The target was a ParD-like antitoxin from a bacterial type II toxin-antitoxin system, possibly a single domain of a longer protein. Antitoxins of this kind neutralize a partner toxin. The binder was an antibody Fv, made of a heavy-chain variable domain (HC) and a light-chain variable domain (LC). Residues are numbered sequentially along each chain as shown.

Target sequence: MSVAVRISNSLAIKAKIRSKAMHRSVAGQIEYWAKMGEILEDNPDLSFAFVQEILIGKEEAENSELTPYEFQ

Starting design: VH: EVKLVESGGGLVQPGGSLKLSCATSGFTFSKNRMYWVRQNSEKRLEWVAFIFATGNITFYADIVKGRFTISRDNAKNTLYLQMSRLKSEDTAMYYCTRVPSEEDKEDKYGSAFIDWGQGTLVTVSA VL: DIQMTQTTSSLSASLGDRVTISCRASQDVENYVNWYQQKPDGTVKLLIFYASKLQSGVPSRFSGSGSGTDYSLTISNLEQEDIATYFCQQAYIARTTFGGGTKLEIL

Predicted complex (target, then binder):
Amino acid sequence: MSVAVRISNSLAIKAKIRSKAMHRSVAGQIEYWAKMGEILEDNPDLSFAFVQEILIGKEEAENSELTPYEFQ
Amino acid sequence: EVKLVESGGGLVQPGGSLKLSCATSGFTFSKNRMYWVRQNSEKRLEWVAFIFATGNITFYADIVKGRFTISRDNAKNTLYLQMSRLKSEDTAMYYCTRVPSEEDKEDKYGSAFIDWGQGTLVTVSA
Amino acid sequence: DIQMTQTTSSLSASLGDRVTISCRASQDVENYVNWYQQKPDGTVKLLIFYASKLQSGVPSRFSGSGSGTDYSLTISNLEQEDIATYFCQQAYIARTTFGGGTKLEIL
């Protein structure tokens, strides 16, 4: 379930550019930044690399490209 | 006094399942990221999985992904590890560990395991 | 993955000695290195976090140092209770890893 929000044009333009480089939808790129910021703010002890790794791993799991063995 | 008490280990055949529990007290469980870490017979330490305070984020070591599920019940102050399709290489002492929260007032702990349980032994043997 | 290497697996020393245990990361871990003590009975406790910060309740004879890829734990004025195995850990990335451990024996 999703909700609509308004964001600035400048952020939307940056998200459009970055999403193509990162192979995400525009909305996915904005959500990635928002999740990254939320986790870093709530967990100031974690490195950027740490949080980036868990968010990329979550994206890989959500894309459902799991090996057949992992379902057994 | 912080306490982490693991239970649910035992002897199981390859392909079998076990569910580990970690009963906690002495800290605000719902504010702490929690980990499972294991130590094999060669005394090598290996993280298994972690879960964020609200349970919204979980992360697994590649060698257990798809077979193990970490979960928590913040109302019961309990951490869980559901293990399935167990292999002989999963034989280890399994520790429940806590990493700091903002209440610990240090800003550079990282994923430092400040409290460890005594462990519960899982043996996977044919 | 980031490999943590403790090349010395076993170390013998005398009461009152100063020992240094080394740990090398396969890449820069930006001081996200922690040190643990595991007693013979299996109990584990945190000694040092973020390369050099002393955990509350740990004697000041323990200290950590290093940066980049090279880190060390120093124990000054060894006491009988320091018989243990010492592990380093990188917590720079989510796939955290430990060194193989260094067992300290006191003669």
């Amino acid at each position: 379930m999703s909700v609509a929000v308004r964001i600035s044009n400048s952020l939307a333009i940056k998200a459009k550019i970055r999403s193509k480089a990162m192979h995400r939808s525009v909305a996915g790129q904005i959500e990635y930044w928002a999740k990254m910021g939320e986790i870093l703010e709530d967990n100031p002890d974690l490195s950027f690399a740490f949080v980036q790794e868990i968010l990329i791993g979550k994206e890989e799991a959500e894309n459902s490209e799991l090996t057949p063995y992992e379902f057994q | 006094e912080v306490k982490l008490v693991e239970s649910g280990g035992g002897l199981v055949q390859p392909g079998g399942s076990l569910k580990l529990s970690c009963a906690t007290s002495g800290f605000t469980f719902s504010k702490n990221r929690m980990y499972w870490v294991r130590q094999n017979s060669e005394k090598r330490l290996e993280w298994v999985a972690f879960i964020f305070a609200t349970g919204n984020i979980t992360f697994y070591a590649d060698i257990v992904k798809g077979r193990f599920t970490i979960s928590r019940d913040n109302a019961k102050n309990t951490l869980y590890l559901q293990m399935s399709r167990l292999k002989s290489e999963d034989t280890a002492m399994y520790y429940c560990t806590r990493v700091p929260s903002e209440e610990d007032k240090e800003d550079k702990y990282g994923s430092a395991f400040i409290d460890w349980g005594q462990g519960t032994l899982v043996t996977v043997s044919a | 993955d980031i490999q943590m290497t403790q090349t010395t697996s076993s170390l013998s020393a005398s009461l009152g000695d100063r020992v240094t245990i080394s740990c090398r990361a396969s890449q820069d871990v930006e001081n996200y290195v922690n040190w643990y003590q595991q007693k013979p009975d299996g109990t584990v406790k945190l000694l040092i976090f973020y390369a050099s910060k002393l955990q509350s309740g740990v004697p000041s004879r323990f200290s950590g140092s290093g940066s980049g890829t090279d880190y060390s734990l120093t124990i000054s004025n060894l006491e009988q209770e320091d018989i243990a195995t010492y592990f380093c850990q990188q917590a720079y990335i989510a796939r955290t890893t430990f060194g193989g451990g260094t067992k300290l024996e006191i003669l």

In the starting model, the binder sat on a patch formed by two helical stretches of the target (Ile39; Ala49 to Ile54) and the loop between them (Asn43 to Ser47). The second heavy-chain loop supplied the greasy part of the contact: HC Phe50, Phe52, Ile57 and Phe59 all lay against target Ile54, with help from target Ile39, Phe50 and Glu53. HC Arg33 formed a salt bridge with target Asp45. The third light-chain loop ran past target Ser47, Ala49, Phe50 and Glu53, where LC Arg95 formed a second salt bridge, to Glu53.

The structures were computed, and every verdict on binding came from a predicted interface score, not from an experiment. Each step changed the working design, meaning the best design so far.

## Step 1: HC Tyr35→Ile

The affinity of the HC Tyr35→Ile variant for the target was estimated to be close to that of the working design, which stayed as it was. HC Tyr35, in the first heavy-chain loop, had only grazed target Phe50, and Ile35 made no lasting contact. HC Phe52 gained a contact with target Leu46. Probably little changed because the tyrosine had contributed little.

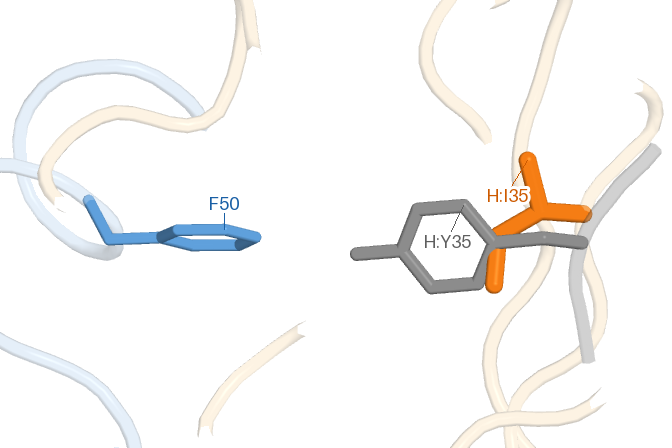
Close-up of HC Tyr35→Ile near target Phe50, with the old side chain in gray, the new one in orange and the target's residues in blue. The close-ups each come from a single predicted structure, whose polar contacts are dashed; only those that persist from model to model count as bonds in the text.

## Step 2: LC Tyr32→Gly

With LC Tyr32→Gly introduced, the predicted verdict for binding was impairment, and the mutation was dropped. LC Tyr32, in the first light-chain loop, had rested against target Ser47. The variant's model was too uncertain for its contacts to be read. Glycine has no side chain, so the likely cost was the loss of the aromatic ring's contact.

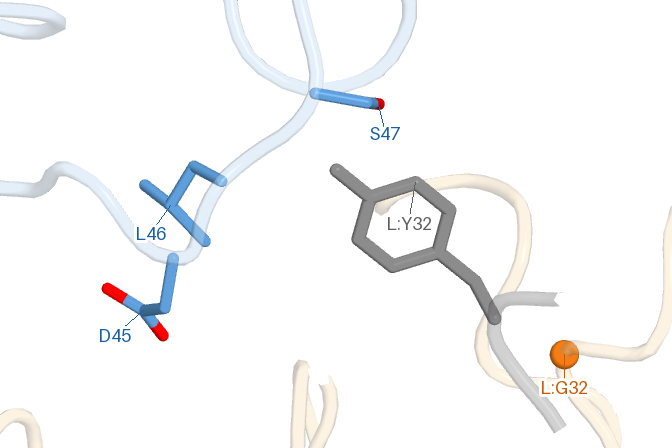
Close-up of LC Tyr32→Gly, with target Asp45, Leu46 and Ser47.

## Step 3: HC Phe52→Leu with HC Asp107→Tyr

The predicted outcome of HC Phe52→Leu plus HC Asp107→Tyr was a destabilized complex, and the working design was retained. HC Phe52 had lain against target Ile39 and Ile54, while HC Asp107, in the third heavy-chain loop, had lightly met target Pro44 and Asp45. No reliable placement emerged for the variant. Leucine is greasy but smaller than phenylalanine, which may have left the contact less well filled; the pairing hides each mutation's share.

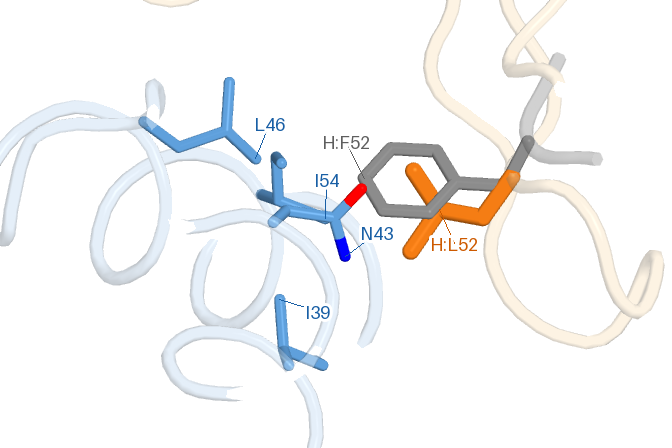
Close-up of HC Phe52→Leu, with target Ile39, Asn43, Leu46 and Ile54.

## Step 4: LC Tyr92→His with LC Arg95→Tyr

It seemed from the prediction that the variant carrying LC Tyr92→His and LC Arg95→Tyr bound the target less strongly than the working design, so neither mutation was kept. LC Tyr92 had touched target Ser47 and Ala49, and its backbone had hydrogen-bonded to Ser47. LC Arg95 had held target Glu53 through a salt bridge and a backbone hydrogen bond. Tyrosine cannot replace that salt bridge, and histidine is smaller and more polar than tyrosine. With no dependable model of the variant, the drop could not be assigned to either change.

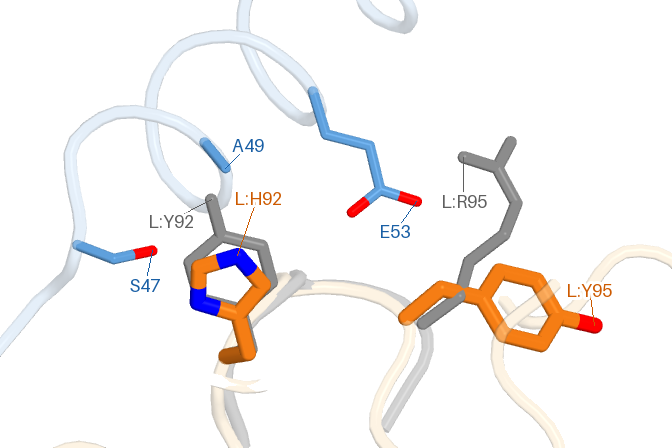
Close-up of LC Tyr92→His and LC Arg95→Tyr, with the variant laid onto the earlier design's pose and target Ser47, Ala49 and Glu53 drawn.

## Step 5: HC Glu102→Val with LC Ala94→Met

HC Glu102→Val with LC Ala94→Met: a worse binder, by prediction, and not carried forward. HC Glu102 had made slight contact with target Glu41 and Asp42, an acidic neighborhood for an acidic residue. LC Ala94 had sat against target Phe50 and Glu53, with a backbone hydrogen bond to Glu53. The variant's contacts could not be resolved. Methionine's extra length may have crowded the alanine's site, but the pair does not prove it.

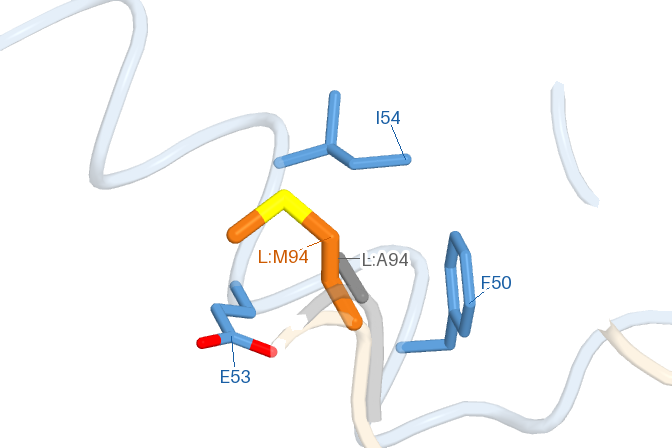
Close-up of LC Ala94→Met, with target Phe50, Glu53 and Ile54.

## Step 6: LC Ala94→Tyr

The entry for the LC Ala94→Tyr variant carried the predicted verdict of a badly impaired binder, and LC Ala94 was retained. This mutation stood alone, so the large drop belonged to position 94. Alanine had fitted against target Phe50 and Glu53; the tyrosine variant had no trustworthy pose. A bulky ring probably did not fit where a single methyl group had been.

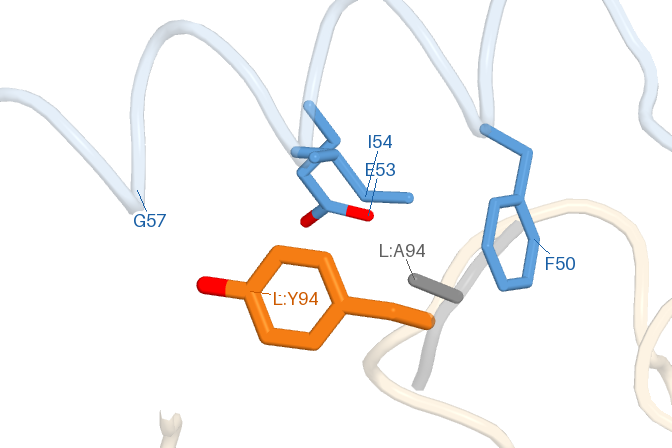
Close-up of LC Ala94→Tyr, with target Phe50, Glu53, Ile54 and Gly57.

## Step 7: LC Ile93→Val with LC Arg95→Asn

The affinity of the variant with LC Ile93→Val and LC Arg95→Asn was estimated to be lower than that of the working design, which remained in place. LC Ile93 had made only marginal contact with target Ala49, Phe50 and Glu53, whereas LC Arg95 had its salt bridge to Glu53. Valine is a slightly smaller greasy residue, and asparagine is polar but uncharged. The model gave no clear view of the new contacts, so the cause stayed open.

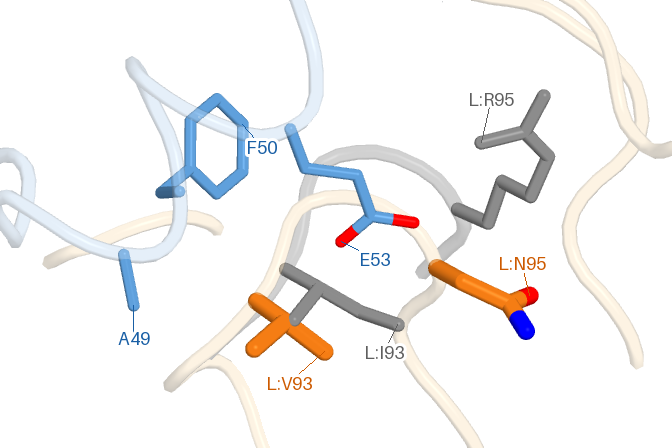
Close-up of LC Ile93→Val and LC Arg95→Asn, with target Ala49, Phe50 and Glu53.

## Step 8: LC Ala94→Trp

With LC Ala94→Trp introduced, the predicted verdict was severe impairment, and the mutation was discarded. It replaced the same small residue beside target Phe50 and Glu53 with the largest natural side chain. The resulting pose was not credible enough to interpret, but the size of the drop again suggested too much bulk.

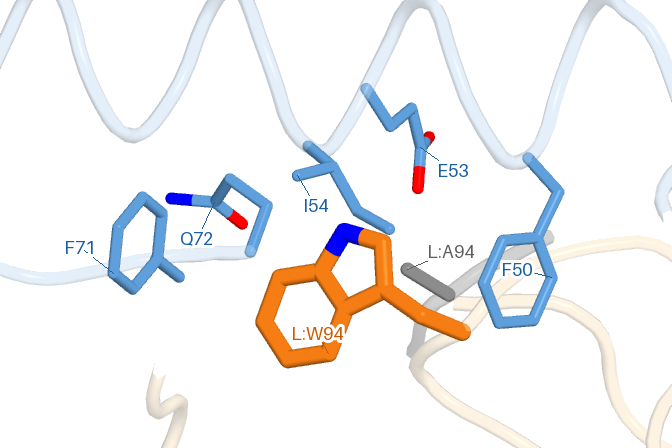
Close-up of LC Ala94→Trp, with target Phe50, Glu53, Ile54, Phe71 and Gln72.

## Step 9: HC Ile57→Asp

The predicted outcome of HC Ile57→Asp was a destabilized complex, so HC Ile57 stayed. This residue of the second heavy-chain loop had lain against target Ile39 and Ile54. The variant's own contacts were unclear. Placing a negative charge against two greasy isoleucines is unfavorable, which probably explains the loss.

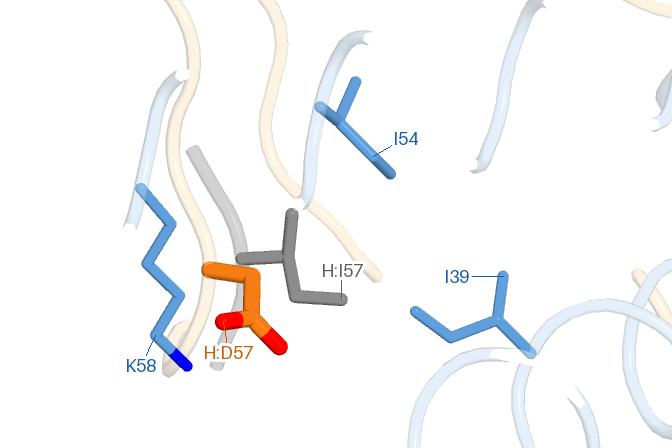
Close-up of HC Ile57→Asp, with the variant laid onto the earlier design's pose and target Ile39, Ile54 and Lys58 drawn.

## Step 10: HC Phe52→Asp with LC Ile93→Arg

It seemed from the prediction that the variant with HC Phe52→Asp and LC Ile93→Arg bound less strongly than the working design, which was left unaltered. HC Phe52 had covered target Ile39 and Ile54; LC Ile93 had brushed target Ala49, Phe50 and Glu53. Both mutations put charge where a greasy side chain had been, a plausible shared cause, though the uncertain model could not separate them.

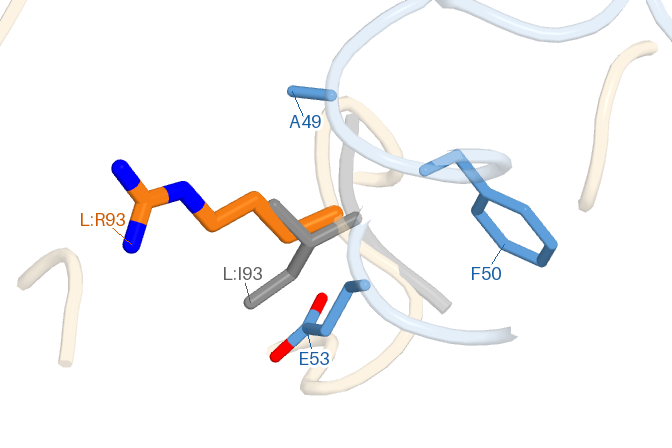
Close-up of LC Ile93→Arg, with target Ala49, Phe50 and Glu53.

## Step 11: LC Ala94→Val

LC Ala94→Val: a worse binder, by prediction, and not adopted. Valine is greasy like alanine and only modestly larger, yet the contacts with target Phe50 and Glu53 could no longer be placed with confidence. The result suggested that even a little extra bulk was unwelcome here.

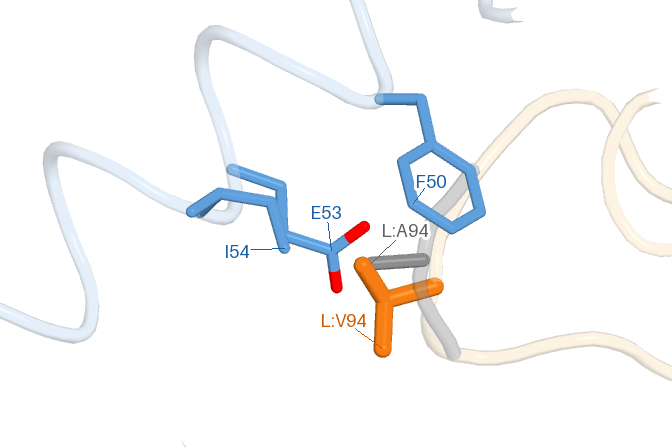
Close-up of LC Ala94→Val, with target Phe50, Glu53 and Ile54.

## Step 12: HC Glu102→Ser with LC Arg95→Thr

The entry for the variant with HC Glu102→Ser and LC Arg95→Thr carried the predicted verdict of an improved binder, and both mutations entered the working design. HC Ser102 now rested against target Pro44, where HC Glu102 had only skirted target Glu41 and Asp42. LC Thr95 gave up the salt bridge to target Glu53 but kept the backbone hydrogen bond and added another hydrogen bond to that residue. LC Ile93 also settled against target Ala49. Removing a negative charge near target acids may have helped, but the two mutations' effects were not separated.

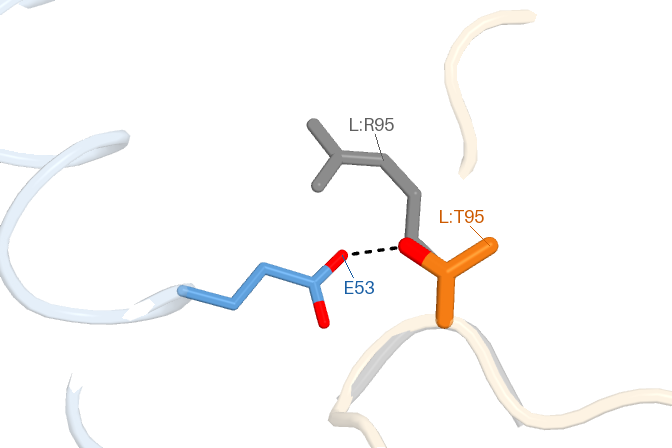
Close-up of LC Arg95→Thr, with target Glu53.

## Step 13: LC Ala94→Asn

The affinity of the LC Ala94→Asn variant was estimated to be lower than that of the working design, so the alanine remained. Here the new contacts were visible. LC Asn94 hydrogen-bonded to target Ser47 and to the backbone of Asp45 and Ser47, and touched Leu46 and Phe50. But the whole pose shifted: HC Phe50 and Phe52 lost target Ile54, and HC Ile57 lost target Ile39. The new polar bonds probably did not repay that lost greasy contact.

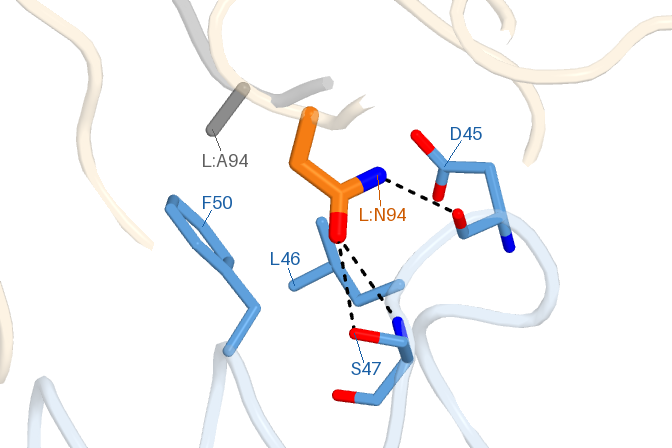
Close-up of LC Ala94→Asn, with the old binder laid onto the new pose and target Asp45, Leu46, Ser47 and Phe50 drawn.

## Step 14: HC Ser111→Pro

With HC Ser111→Pro introduced, the predicted verdict was improvement, and the proline joined the working design. HC Ser111, in the third heavy-chain loop, had scarcely met target Phe50; Pro111 lay firmly against it. The neighboring HC Gly110 lost a backbone hydrogen bond to target Asp45. Greasy proline probably suited the phenylalanine better than polar serine had.

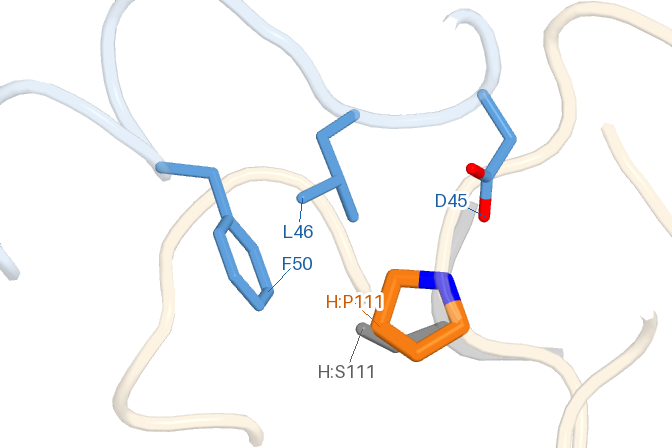
Close-up of HC Ser111→Pro, with target Asp45, Leu46 and Phe50.

## Step 15: LC Ala94→Arg

The predicted outcome of LC Ala94→Arg was a strongly destabilized complex, and the mutation was rejected. A positive charge near target Glu53 might look attractive, but no believable pose resulted. Arginine's size probably outweighed any benefit from its charge.

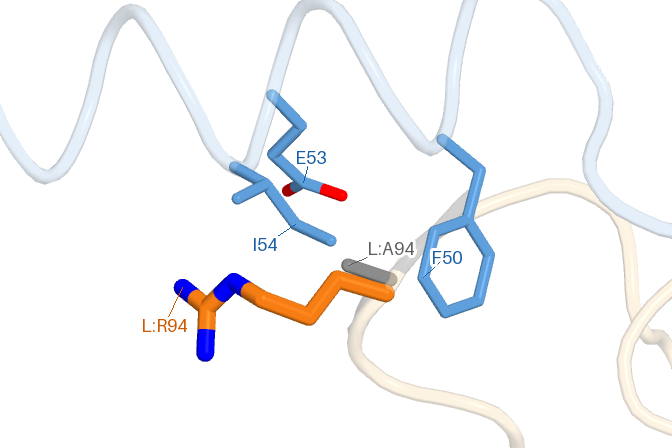
Close-up of LC Ala94→Arg, with target Phe50, Glu53 and Ile54.

## Step 16: HC Thr58→Phe

It seemed from the prediction that the HC Thr58→Phe variant bound about as strongly as the working design, which was not changed. Neither residue made a lasting contact with the target, although position 58 lies in the second heavy-chain loop. HC Ser102 regained its contact with target Pro44, without a clear benefit.

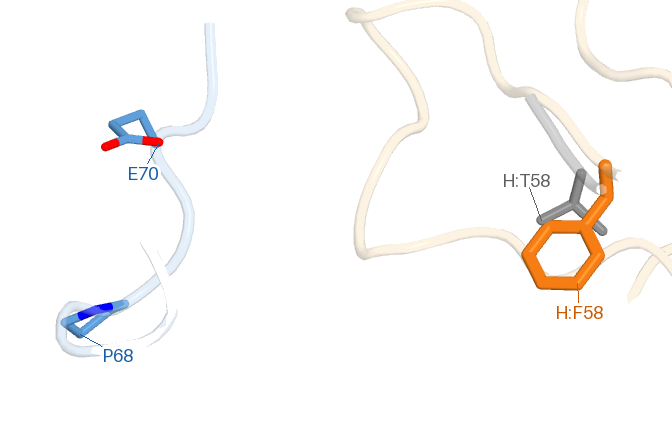
Close-up of HC Thr58→Phe, with target Pro68 and Glu70.

## Step 17: HC Lys108→Asn

HC Lys108→Asn: no change in predicted binding, and the lysine was kept. HC Lys108 had only glanced off target Asp45, and Asn108 met Pro44 and Asp45 just as lightly. The lysine's charge apparently added little at such a loose contact.

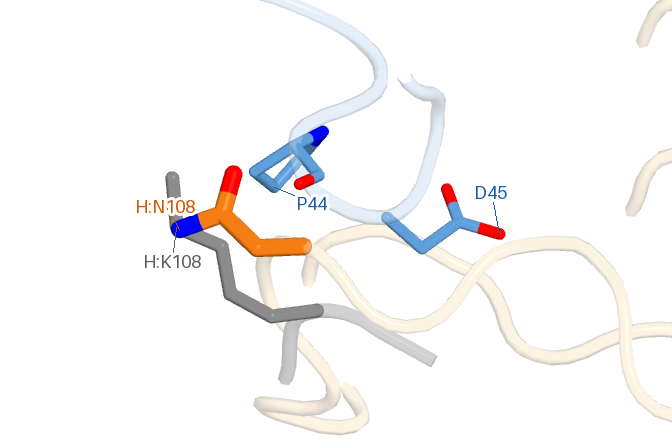
Close-up of HC Lys108→Asn, with target Pro44 and Asp45.

## Step 18: LC Ala91→Ile

The entry for the LC Ala91→Ile variant carried the predicted verdict of an improved binder, and the isoleucine was taken into the working design. LC Ala91 had hardly reached target Phe50; Ile91 lay squarely against it, probably because its larger greasy side chain covered more of the ring. Nearby, HC Ile57 gained target Ile54, and HC Pro111 exchanged target Phe50 for Asp45. HC Phe52 lost target Ile39.

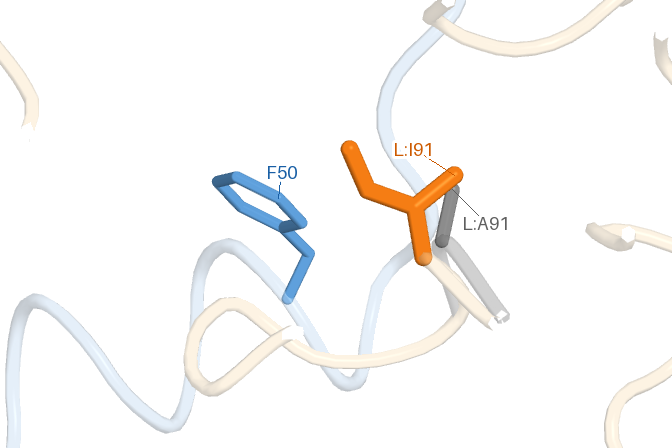
Close-up of LC Ala91→Ile, with target Phe50.

## The final design

The best design overall was the one from Step 18, carrying HC Glu102→Ser, HC Ser111→Pro, LC Ala91→Ile and LC Arg95→Thr. It was predicted to bind far better than the starting design, with moderate confidence in its modelled interface.

Final design: VH: EVKLVESGGGLVQPGGSLKLSCATSGFTFSKNRMYWVRQNSEKRLEWVAFIFATGNITFYADIVKGRFTISRDNAKNTLYLQMSRLKSEDTAMYYCTRVPSSEDKEDKYGPAFIDWGQGTLVTVSA VL: DIQMTQTTSSLSASLGDRVTISCRASQDVENYVNWYQQKPDGTVKLLIFYASKLQSGVPSRFSGSGSGTDYSLTISNLEQEDIATYFCQQIYIATTTFGGGTKLEIL

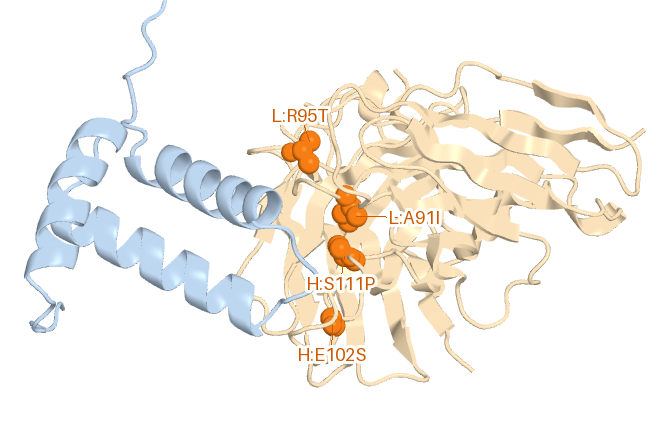
The whole final complex, with the target in pale blue, the binder in pale orange and the side chains that differ from the start as orange spheres.

## What this target wants from a binder

The predictions favored a greasy core. HC Phe50, Phe52, Ile57 and Phe59 covered target Ile54 and its neighbors, and aspartate at HC 57 was predicted to weaken binding. HC Phe52 also looked worth keeping, though both of its replacements were tested alongside other mutations. Target Phe50 favored added greasy contact: isoleucine at LC 91 helped on its own, as did proline at HC 111, although that proline ended against target Asp45 and Leu46.

LC 94 called for alanine. Every replacement was larger and did worse, whether greasy, aromatic, polar or charged, and only methionine's result was clouded by a partner mutation. An aromatic ring at LC 32 was favored over glycine beside target Ser47.

At the charged edge, HC Arg33 kept its salt bridge to target Asp45 and was never varied. Threonine at LC 95 and serine at HC 102 were favored as a pair, so their separate worth is unknown. HC 35, 58 and 108 tolerated the single changes tried, in keeping with their weak or absent contacts.

The things to avoid, on these predictions, were charge within the greasy core, bulk at LC 94, and new polar bonds bought by shifting the heavy chain off target Ile39 and Ile54.